# An antibody Fv against a NifB/NifX family protein

Target, a NifB/NifX family molybdenum-iron cluster-binding protein from Chromatiaceae: MKVAIATNDGLTIDTHFGHAREFWVYDLSGETTTFLERRGIEQYCVAGQSMKSALGGILNALADCQAVLVAMIGEPPRAKLAAMGVRAVSDYANEPIEVALHDYARRQACD

Starting antibody Fv: VH: EVQLVQSGGDLVQPGGSLRLSCAVSGFTISSYRMTWVRQAPGRGLEWVSLIGLDGRADYADSVKGRFTISRDNSKNTLYLQMNSLRVEDTAVYYCARLLVPSPGEVYFDYWGQGTLVTVSS VL: DIQMTQSPSALSASVGDRVTITCQASQDVDIFVNWYQQKPGKAPKLLIYDADNLQTGVPSRFSGGGSGTDFTFTISSLQPEDIATYYCHQNFALPQTFGQGTKVELK

This is the structural model for those sequences.
Amino acid sequence: MKVAIATNDGLTIDTHFGHAREFWVYDLSGETTTFLERRGIEQYCVAGQSMKSALGGILNALADCQAVLVAMIGEPPRAKLAAMGVRAVSDYANEPIEVALHDYARRQACD
Amino acid sequence: EVQLVQSGGDLVQPGGSLRLSCAVSGFTISSYRMTWVRQAPGRGLEWVSLIGLDGRADYADSVKGRFTISRDNSKNTLYLQMNSLRVEDTAVYYCARLLVPSPGEVYFDYWGQGTLVTVSS
Amino acid sequence: DIQMTQSPSALSASVGDRVTITCQASQDVDIFVNWYQQKPGKAPKLLIYDADNLQTGVPSRFSGGGSGTDFTFTISSLQPEDIATYYCHQNFALPQTFGQGTKVELK
């Protein structure tokens, strides 16, 4: 089970989806969280405008992830992710990544 | 070689139930998002349902509460449970792998051959 | 829901003709329009994804274009094996929706 994180500092979920320049990808196996890799992308929002060509590359970077945890995300990209079966989760804005991943994994197991 | 082999189509009465199967080979079903699309006789294509990597599902409004998409990872098989069937559910049902690229890979789209469901008195 | 309006609903053309089909979305769908070919009794086959990308193994006479609300699909030189019904499809938002289809026939 793979989950992507939008993070600038590598410590917290501090990054808006549109401003992310990379995703940190984790594997969630039962109670274990494992850092896998950092995936570089082109920003979705540049100079206040959506970069239509960048979204394809961003979706490629998320293709094997069931969810992406972000500080914030606008409705258009959230809708596109949902259409492709990728959940955008903004419930953990500015939380430590390890805390957020443990709570996320716990909620998925209970549900 | 990727194959999606469908079964379970039948003639059923209104109010009846039916389960469609889509047996997959050439890839692991839990690693891809899967969808159902239907086509009424002589009509266009209609999206029915999508199942994500985590098993969460989305449905068209016309089938919500009556249809359930699911998968059995041990059998590498996708299912569509259809309850409270109506005449307007009559269609050829296709399973398909959702076109979602992996990092660094070319996009792929594969469809099953289709199975006919007829709802008639 | 996003409506996809496809034109024309049917056309007849000769081998070698250029065929153009249009699809209009009821709202902005970015580049997220795909094109499918369906022959009678067969499942749809993906030809073009994300407006203008040719699927692997699809002949180069097929092409697509557009963004936002207006999309085009072109067969540069119609061949006998291209006789089929063609559908546009938006995958920008749920519910995913398809155009009504365009039946292409030989003259």
């Amino acid at each position: 089970m793979k989950v992507a994180i939008a993070t600038n500092d590598g410590l917290t979920i501090d990054t808006h989806f549109g401003h992310a320049r990379e995703f940190w990808v984790y594997d969630l196996s039962g109670e274990t969280t494992t850092f896998l890799e950092r995936r570089g992308i082109e920003q979705y929002c540049v100079a206040g405008q959506s970069m239509k060509s960048a979204l394809g590359g961003i979706l490629n970077a998320l293709a094997d992830c069931q969810a992406v945890l972000v500080a914030m995300i606008g409705e258009p990209p959230r809708a596109k992710l949902a259409a492709m079966g990728v959940r955008a989760v903004s419930d953990y804005a500015n939380e430590p990544i390890e805390v957020a991943l443990h709570d996320y994994a716990r909620r998925q197991a209970c549900d | 070689e990727v194959q999606l082999v469908q079964s379970g189509g039948d003639l059923v009465q209104p109010g009846g139930s039916l389960r469609l199967s889509c047996a997959v080979s050439g890839f692991t079903i839990s690693s891809y998002r899967m969808t159902w699309v239907r086509q009424a006789p002589g009509r266009g294509l209609e999206w029915v349902s999508l199942i994500g990597l985590d098993g969460r599902a989305d449905y068209a409004d016309s089938v919500k509460g009556r249809f359930t998409i699911s998968r059995d990872n041990s059998k590498n098989t996708l299912y569509l449970q259809m309850n409270s069937l109506r005449v307007e559910d009559t269609a050829v049902y296709y399973c398909a792998r959702l076109l979602v690229p992996s990092p660094g890979e070319v996009y792929f789209d594969y469809w099953g051959q289709g199975t006919l469901v007829t709802v008639s008195s | 829901d996003i409506q996809m309006t496809q034109s024309p609903s049917a056309l007849s053309a000769s081998v070698g003709d250029r065929v153009t089909i249009t699809c209009q979305a009821s709202q902005d769908v970015d580049i997220f329009v795909n094109w499918y070919q369906q022959k009678p009794g067969k499942a749809p086959k993906l030809l073009i994804y994300d407006a203008d990308n040719l699927q692997t193994g699809v002949p180069s006479r097929f092409s697509g274009g557009g963004s936002g609300t207006d999309f085009t699909f072109t067969i540069s030189s119609l061949q006998p094996e291209d006789i089929a019904t063609y559908y546009c499809h938006q995958n920008f938002a749920l519910p995913q929706t398809f155009g009504q289809g365009t039946k292409v026939e030989l003259k």

Numbering runs sequentially along each chain. Antibody residues are marked VH or VL, and unmarked residues are the target's. All structures and binding effects here were computed rather than measured, and may be mistaken.

## The site

The antibody sat across two helices, one carrying Leu55, Leu59 and Ala63, the other Lys80, Ala83 and Met84. VL Phe32 and VL Phe92 flanked Lys80, while VH Leu98 and VH Val100 rested against Met84. VH Arg33 hydrogen-bonded to the backbone of Ala63, Cys65, Met84 and Gly85, where the helices give way to loops. CDR-H2 faced Asp64, Gln66 and the strand bearing Arg87.

## The helices and their adjoining loops

As a result of VL F32W/F92W, predicted affinity rose sharply. VL Trp32 kept the old contacts with Leu55 and Lys80 but gave up Leu59. VL Trp92 still lay against Pro76 and Lys80, though without the backbone hydrogen bond to the latter, and VL Asn91 gained a hydrogen bond to that lysine. The broader rings may have covered the lysine's hydrocarbon stem better, but neither swap could be credited alone. Both were carried forward.

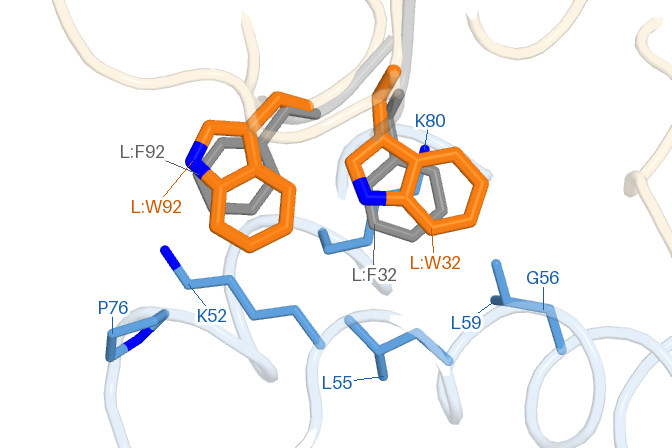
VL F32W and F92W near Leu55, Pro76 and Lys80, with old side chains in gray, new ones in orange and target residues in blue. Here and below, any dashes link polar atoms that lie close in one sampled model; some don't hold up in repeat predictions, and the text doesn't count them.

VH R33V with VL W32Y was predicted to make the binder much less potent than the best design so far. The mutant could not be placed reliably on the target, so its contacts were unknown. Valine cannot supply the side-chain hydrogen bonds that VH Arg33 made to the target's backbone, and tyrosine offers Leu55 and Lys80 a smaller ring. Either might have mattered.

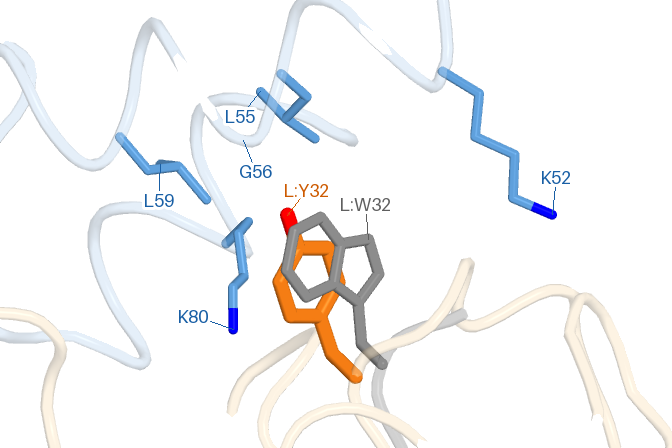
VL W32Y beside Leu55, Leu59 and Lys80.

The VH S102L/VL L94A mutant seemed, by prediction, to bind far more weakly than the best design so far, and its position was uncertain. VH Ser102 had only grazed Gly56 and Asn60, whereas VL Leu94 had covered Ala82 and Ala83. Trimming that leucine probably left the two small residues exposed, though added bulk in CDR-H3 could also have interfered.

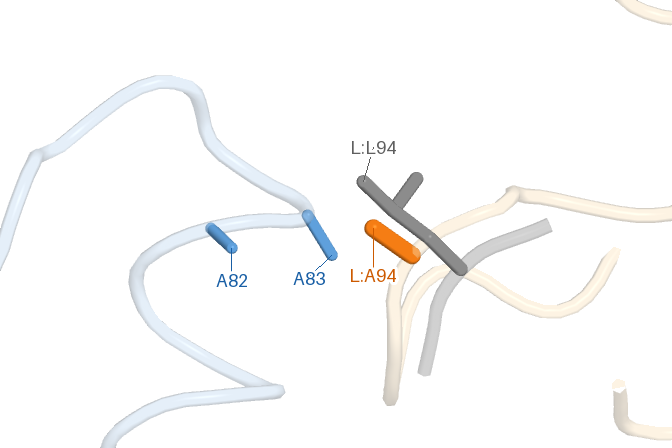
VL L94A opposite Ala82 and Ala83.

## CDR-H2 and the strand edge

Against the best design so far, VH R56W/VL D30E was predicted to leave a much poorer binder, with no dependable binding geometry. In the best design so far, VH Arg56 formed a backbone hydrogen bond with Arg87 and a salt bridge with Asp111, and VL Asp30 touched Lys52. Tryptophan cannot form a salt bridge, while glutamate keeps aspartate's charge but carries it farther out. The two effects could not be separated.

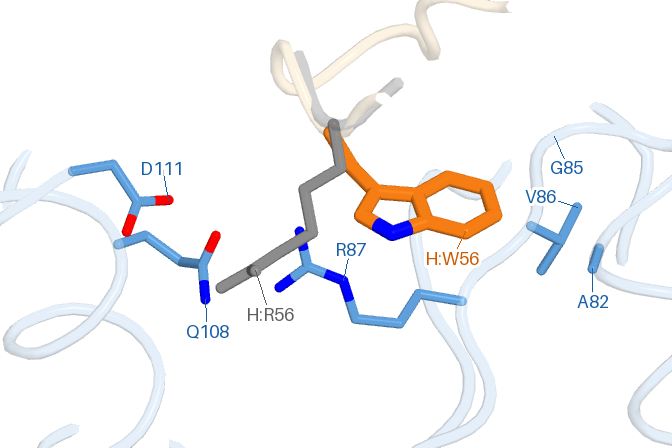
VH R56W near Arg87, Gln108 and Asp111.

The computed effect of VH R33K/L53F on binding was strongly unfavorable, and no clear arrangement emerged. Lysine preserves the positive charge, but its single amino group is a poor substitute for a flat guanidinium that can bridge separate backbone carbonyls. Phenylalanine may also have been too bulky where VH Leu53 had met Asp64 and Gln66.

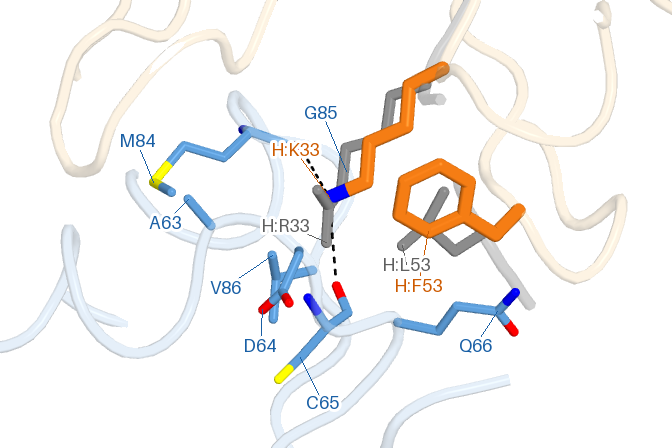
VH R33K and L53F facing Ala63, Asp64, Gln66 and Gly85.

The VH L53Y/R56H change seemed to hurt predicted binding badly, again leaving the placement unresolved. It put another ring where leucine had fitted against Asp64 and Gln66. It also replaced the arginine that reached Asp111 with a shorter, mostly neutral histidine. Crowding was a plausible cause, but an unproven one.

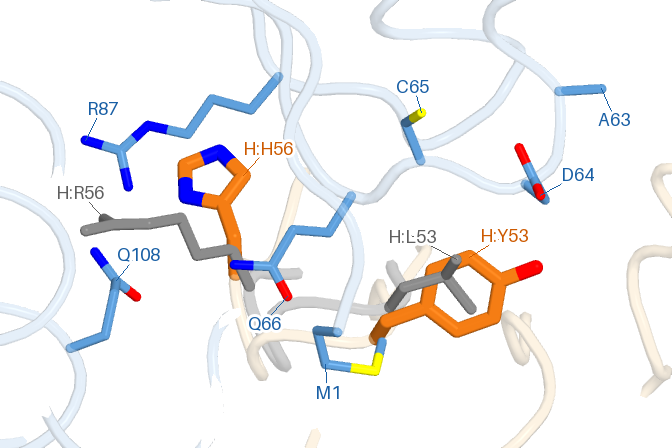
VH L53Y and R56H near Asp64, Gln66 and Arg87.

With VH D54L/R56S, predicted affinity fell steeply, and the model settled on no trustworthy complex. VH Asp54 had rested against Gln66, a polar neighbor that leucine might suit less well. Serine could in principle have kept the backbone bond to Arg87, but not the salt bridge. The best design so far still carried only the two tryptophan swaps.

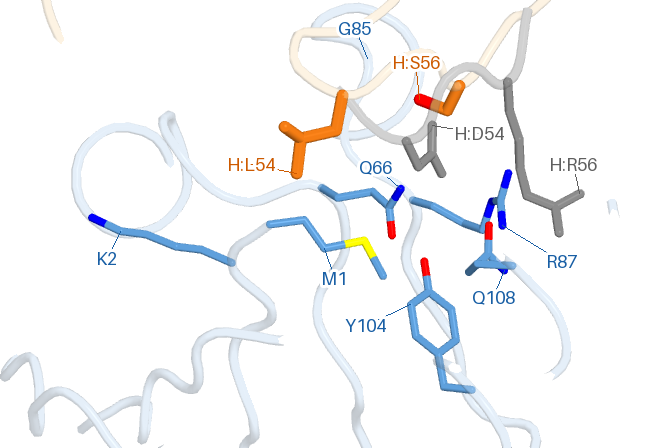
VH D54L and R56S beside Gln66 and Arg87.

## The VL loops along the helices

VL D30Y/L94V was expected to render the binder far less potent than the best design so far. VL Tyr30 kept the contact with Lys52 and added Ser53, VL Val94 still met Ala82 and Ala83, and VH Leu50 came against Gly85. These contacts did not explain the drop. Removing a negative charge near Lys52, or covering the alanines less fully, might have contributed.

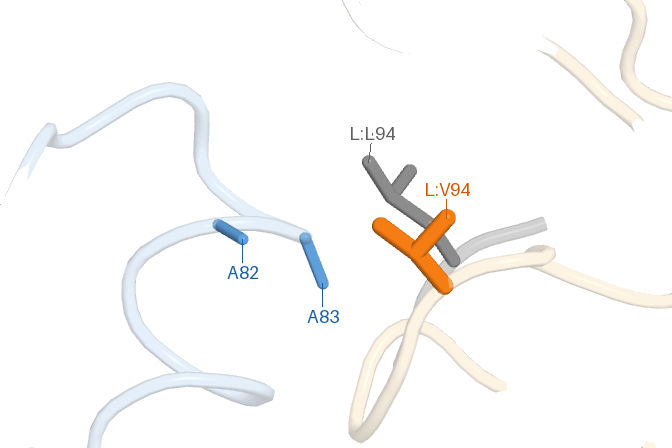
VL L94V against Ala82 and Ala83.

In the prediction, the VL L94I/Q96L mutant appeared to bind much more weakly than the best design so far, and it lacked a credible pose. VL Gln96 had hydrogen-bonded to the backbone of Ala83, which a leucine side chain cannot do. Isoleucine matches leucine in size but branches closer to the backbone, so it may also have fitted the alanines differently.

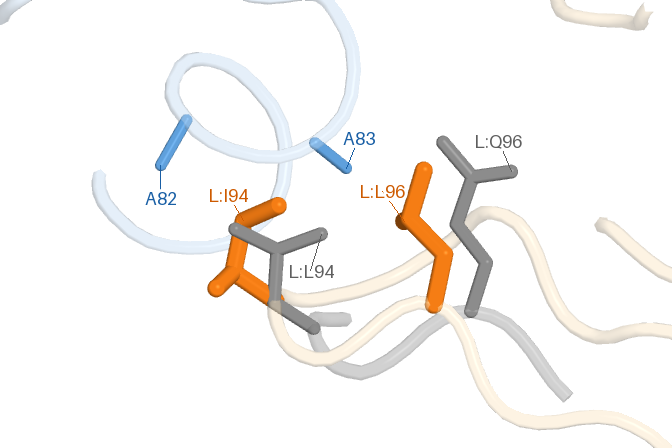
VL L94I and Q96L next to Ala82 and Ala83.

## The surface around Met84

Compared with the best design so far, VH R56N/V100I was predicted to give a better binder. VH Val100 had by then been contacting only Ala63, whereas isoleucine, one carbon larger, reached Leu59 and Met84 too. VH Asn56 kept the backbone bond to Arg87 and gave up the Asp111 salt bridge, so that bridge was evidently dispensable here. Fuller hydrophobic packing, less positive charge beside Arg87, or both could account for the gain. Both swaps joined the tryptophans in the new best design so far.

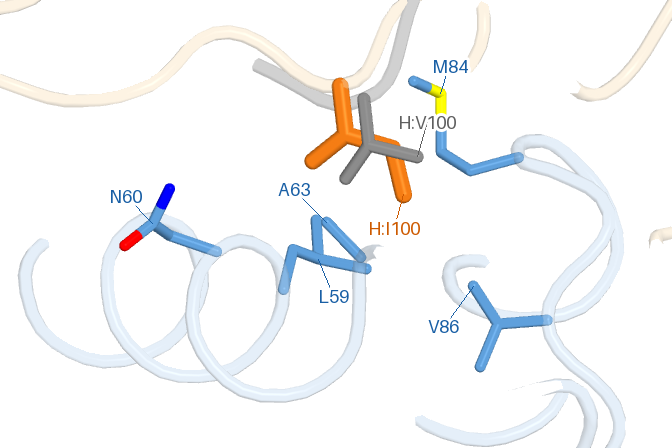
VH V100I among Leu59, Ala63 and Met84.

For VH R33M/VL D30R, the predicted effect on binding was highly unfavorable, and the mutant's placement was unreliable. Methionine is long like arginine but cannot donate the hydrogen bonds that VH Arg33 made. VL Asp30 now formed a salt bridge with Lys52, so arginine there would have replaced attraction with repulsion.

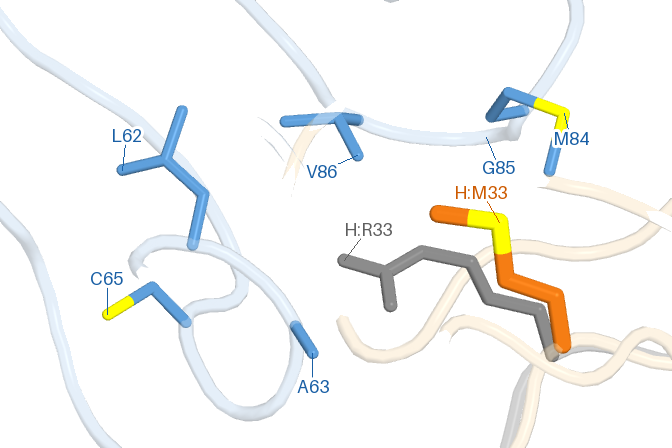
VH R33M, laid onto the earlier design's pose, near Ala63, Cys65, Met84 and Gly85.

The VH I100Y/VL W32F change appeared to do great harm to modelled binding. VH Tyr100 touched Leu59 and Met84 but lost Ala63, perhaps because a flat ring fitted that surface less closely. VL Phe32 kept Leu55 and Lys80 and regained Leu59, yet VL Asn91 lost both its contact with Met84 and the added hydrogen bond to Lys80. The disturbance thus extended beyond the swapped residues.

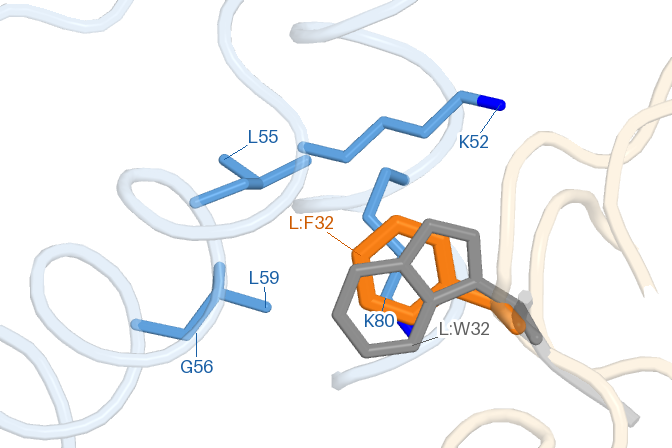
VL W32F beside Leu55, Leu59 and Lys80.

## Around Arg87 and Lys80

As a result of VH L50K/N56E, computed affinity decreased greatly, and no convincing pose was found. VH Leu50 had only brushed Ala82, Ala83, Gly85 and Arg87, so lysine would have brought a positive charge into largely nonpolar surroundings near an arginine. Glutamate in place of VH Asn56, the backbone partner of Arg87, offered a complementary charge, but any benefit was not apparent in this pairing.

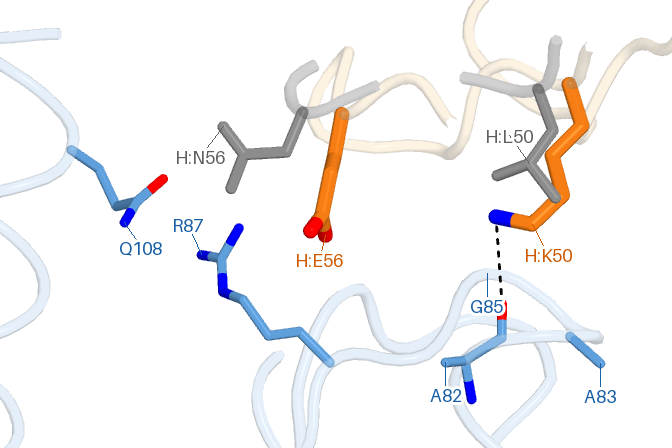
VH L50K and N56E near Ala82, Gly85 and Arg87.

VH N56Y/D58N was predicted to make the binder far less potent than the best design so far. VH Tyr56 leaned on Arg87 without the backbone hydrogen bond, and neutral VH Asn58 lost the aspartate's salt bridge to Arg87, merely skimming Ala82. Elsewhere, VH Val106 gained contact with Met84, but VL Asp30 no longer lay against Lys52 and VL Asn91 lost a hydrogen bond to Lys80. Releasing Arg87 may have shifted the whole interface.

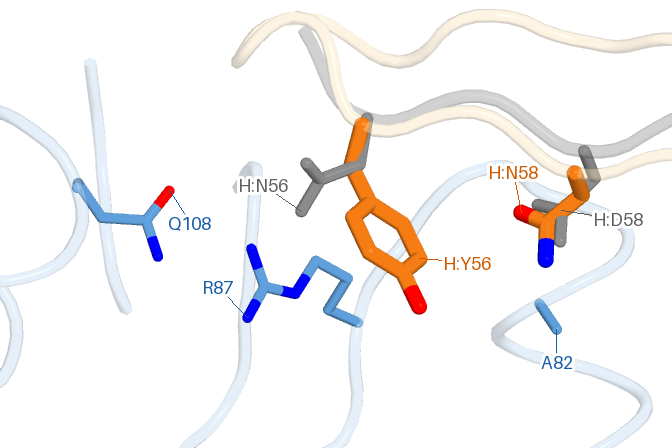
VH N56Y and D58N by Ala82 and Arg87.

The VH L50V/VL W92F mutant seemed in the model to bind far less strongly than the best design so far, and its orientation was doubtful. VL Trp92 had covered Pro76 and Lys80, with its backbone bond to the lysine now restored. Phenylalanine had made those same contacts in the starting design, so they did not explain the loss. A smaller ring, or a gap left by shortening VH Leu50 near Gly85, might have been responsible.

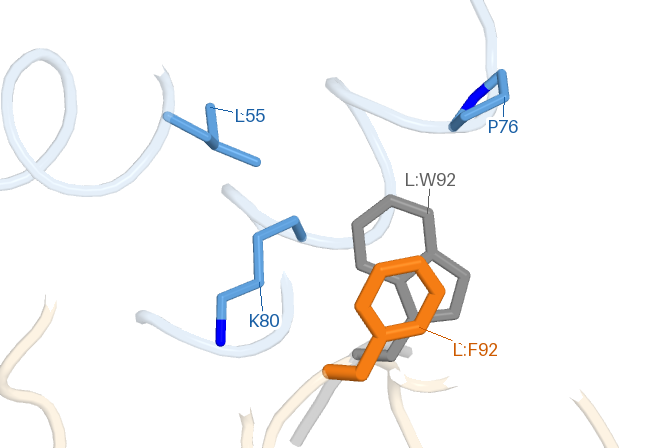
VL W92F near Leu55, Pro76 and Lys80.

## What the target wants

The best design overall combined VH R56N/V100I with VL F32W/F92W. It was predicted to bind far better than the starting design, although its modelled interface was only moderately certain.

Final sequence: VH: EVQLVQSGGDLVQPGGSLRLSCAVSGFTISSYRMTWVRQAPGRGLEWVSLIGLDGNADYADSVKGRFTISRDNSKNTLYLQMNSLRVEDTAVYYCARLLIPSPGEVYFDYWGQGTLVTVSS VL: DIQMTQSPSALSASVGDRVTITCQASQDVDIWVNWYQQKPGKAPKLLIYDADNLQTGVPSRFSGGGSGTDFTFTISSLQPEDIATYYCHQNWALPQTFGQGTKVELK

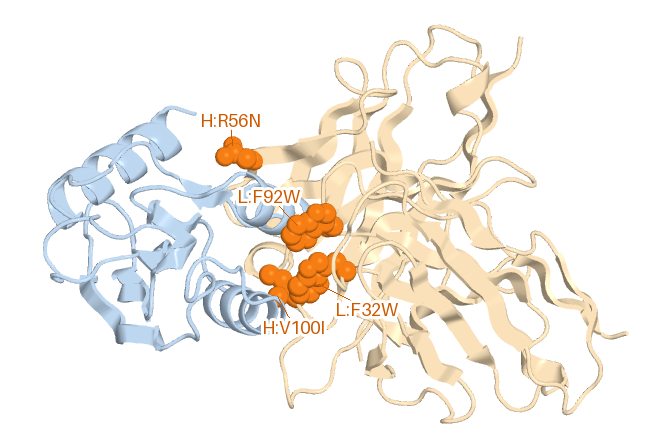
The whole final complex, with the target in pale blue, the antibody in pale orange and the side chains that differ from the start as orange spheres.

The predictions favored large aromatics at VL 32 and VL 92 around Lys80, and isoleucine at VH 100 against Leu59, Ala63 and Met84. They also favored keeping leucine at VL 94 over the two alanines, and hydrogen-bond donors aimed at the target's backbone, namely VH Arg33 and VL Gln96. At the edges, aspartates at VL 30 and VH 58 matched Lys52 and Arg87, while asparagine at VH 56 preserved the backbone bond to the strand.

They argued against replacing VH Arg33, even with lysine, putting rings at VH 53, VH 56 or VH 100, altering the leucines at VH 50 and VL 94, or removing the acidic partners of the target's basic residues. Because every swap was made as part of a pair, these preferences remained inferences about individual positions.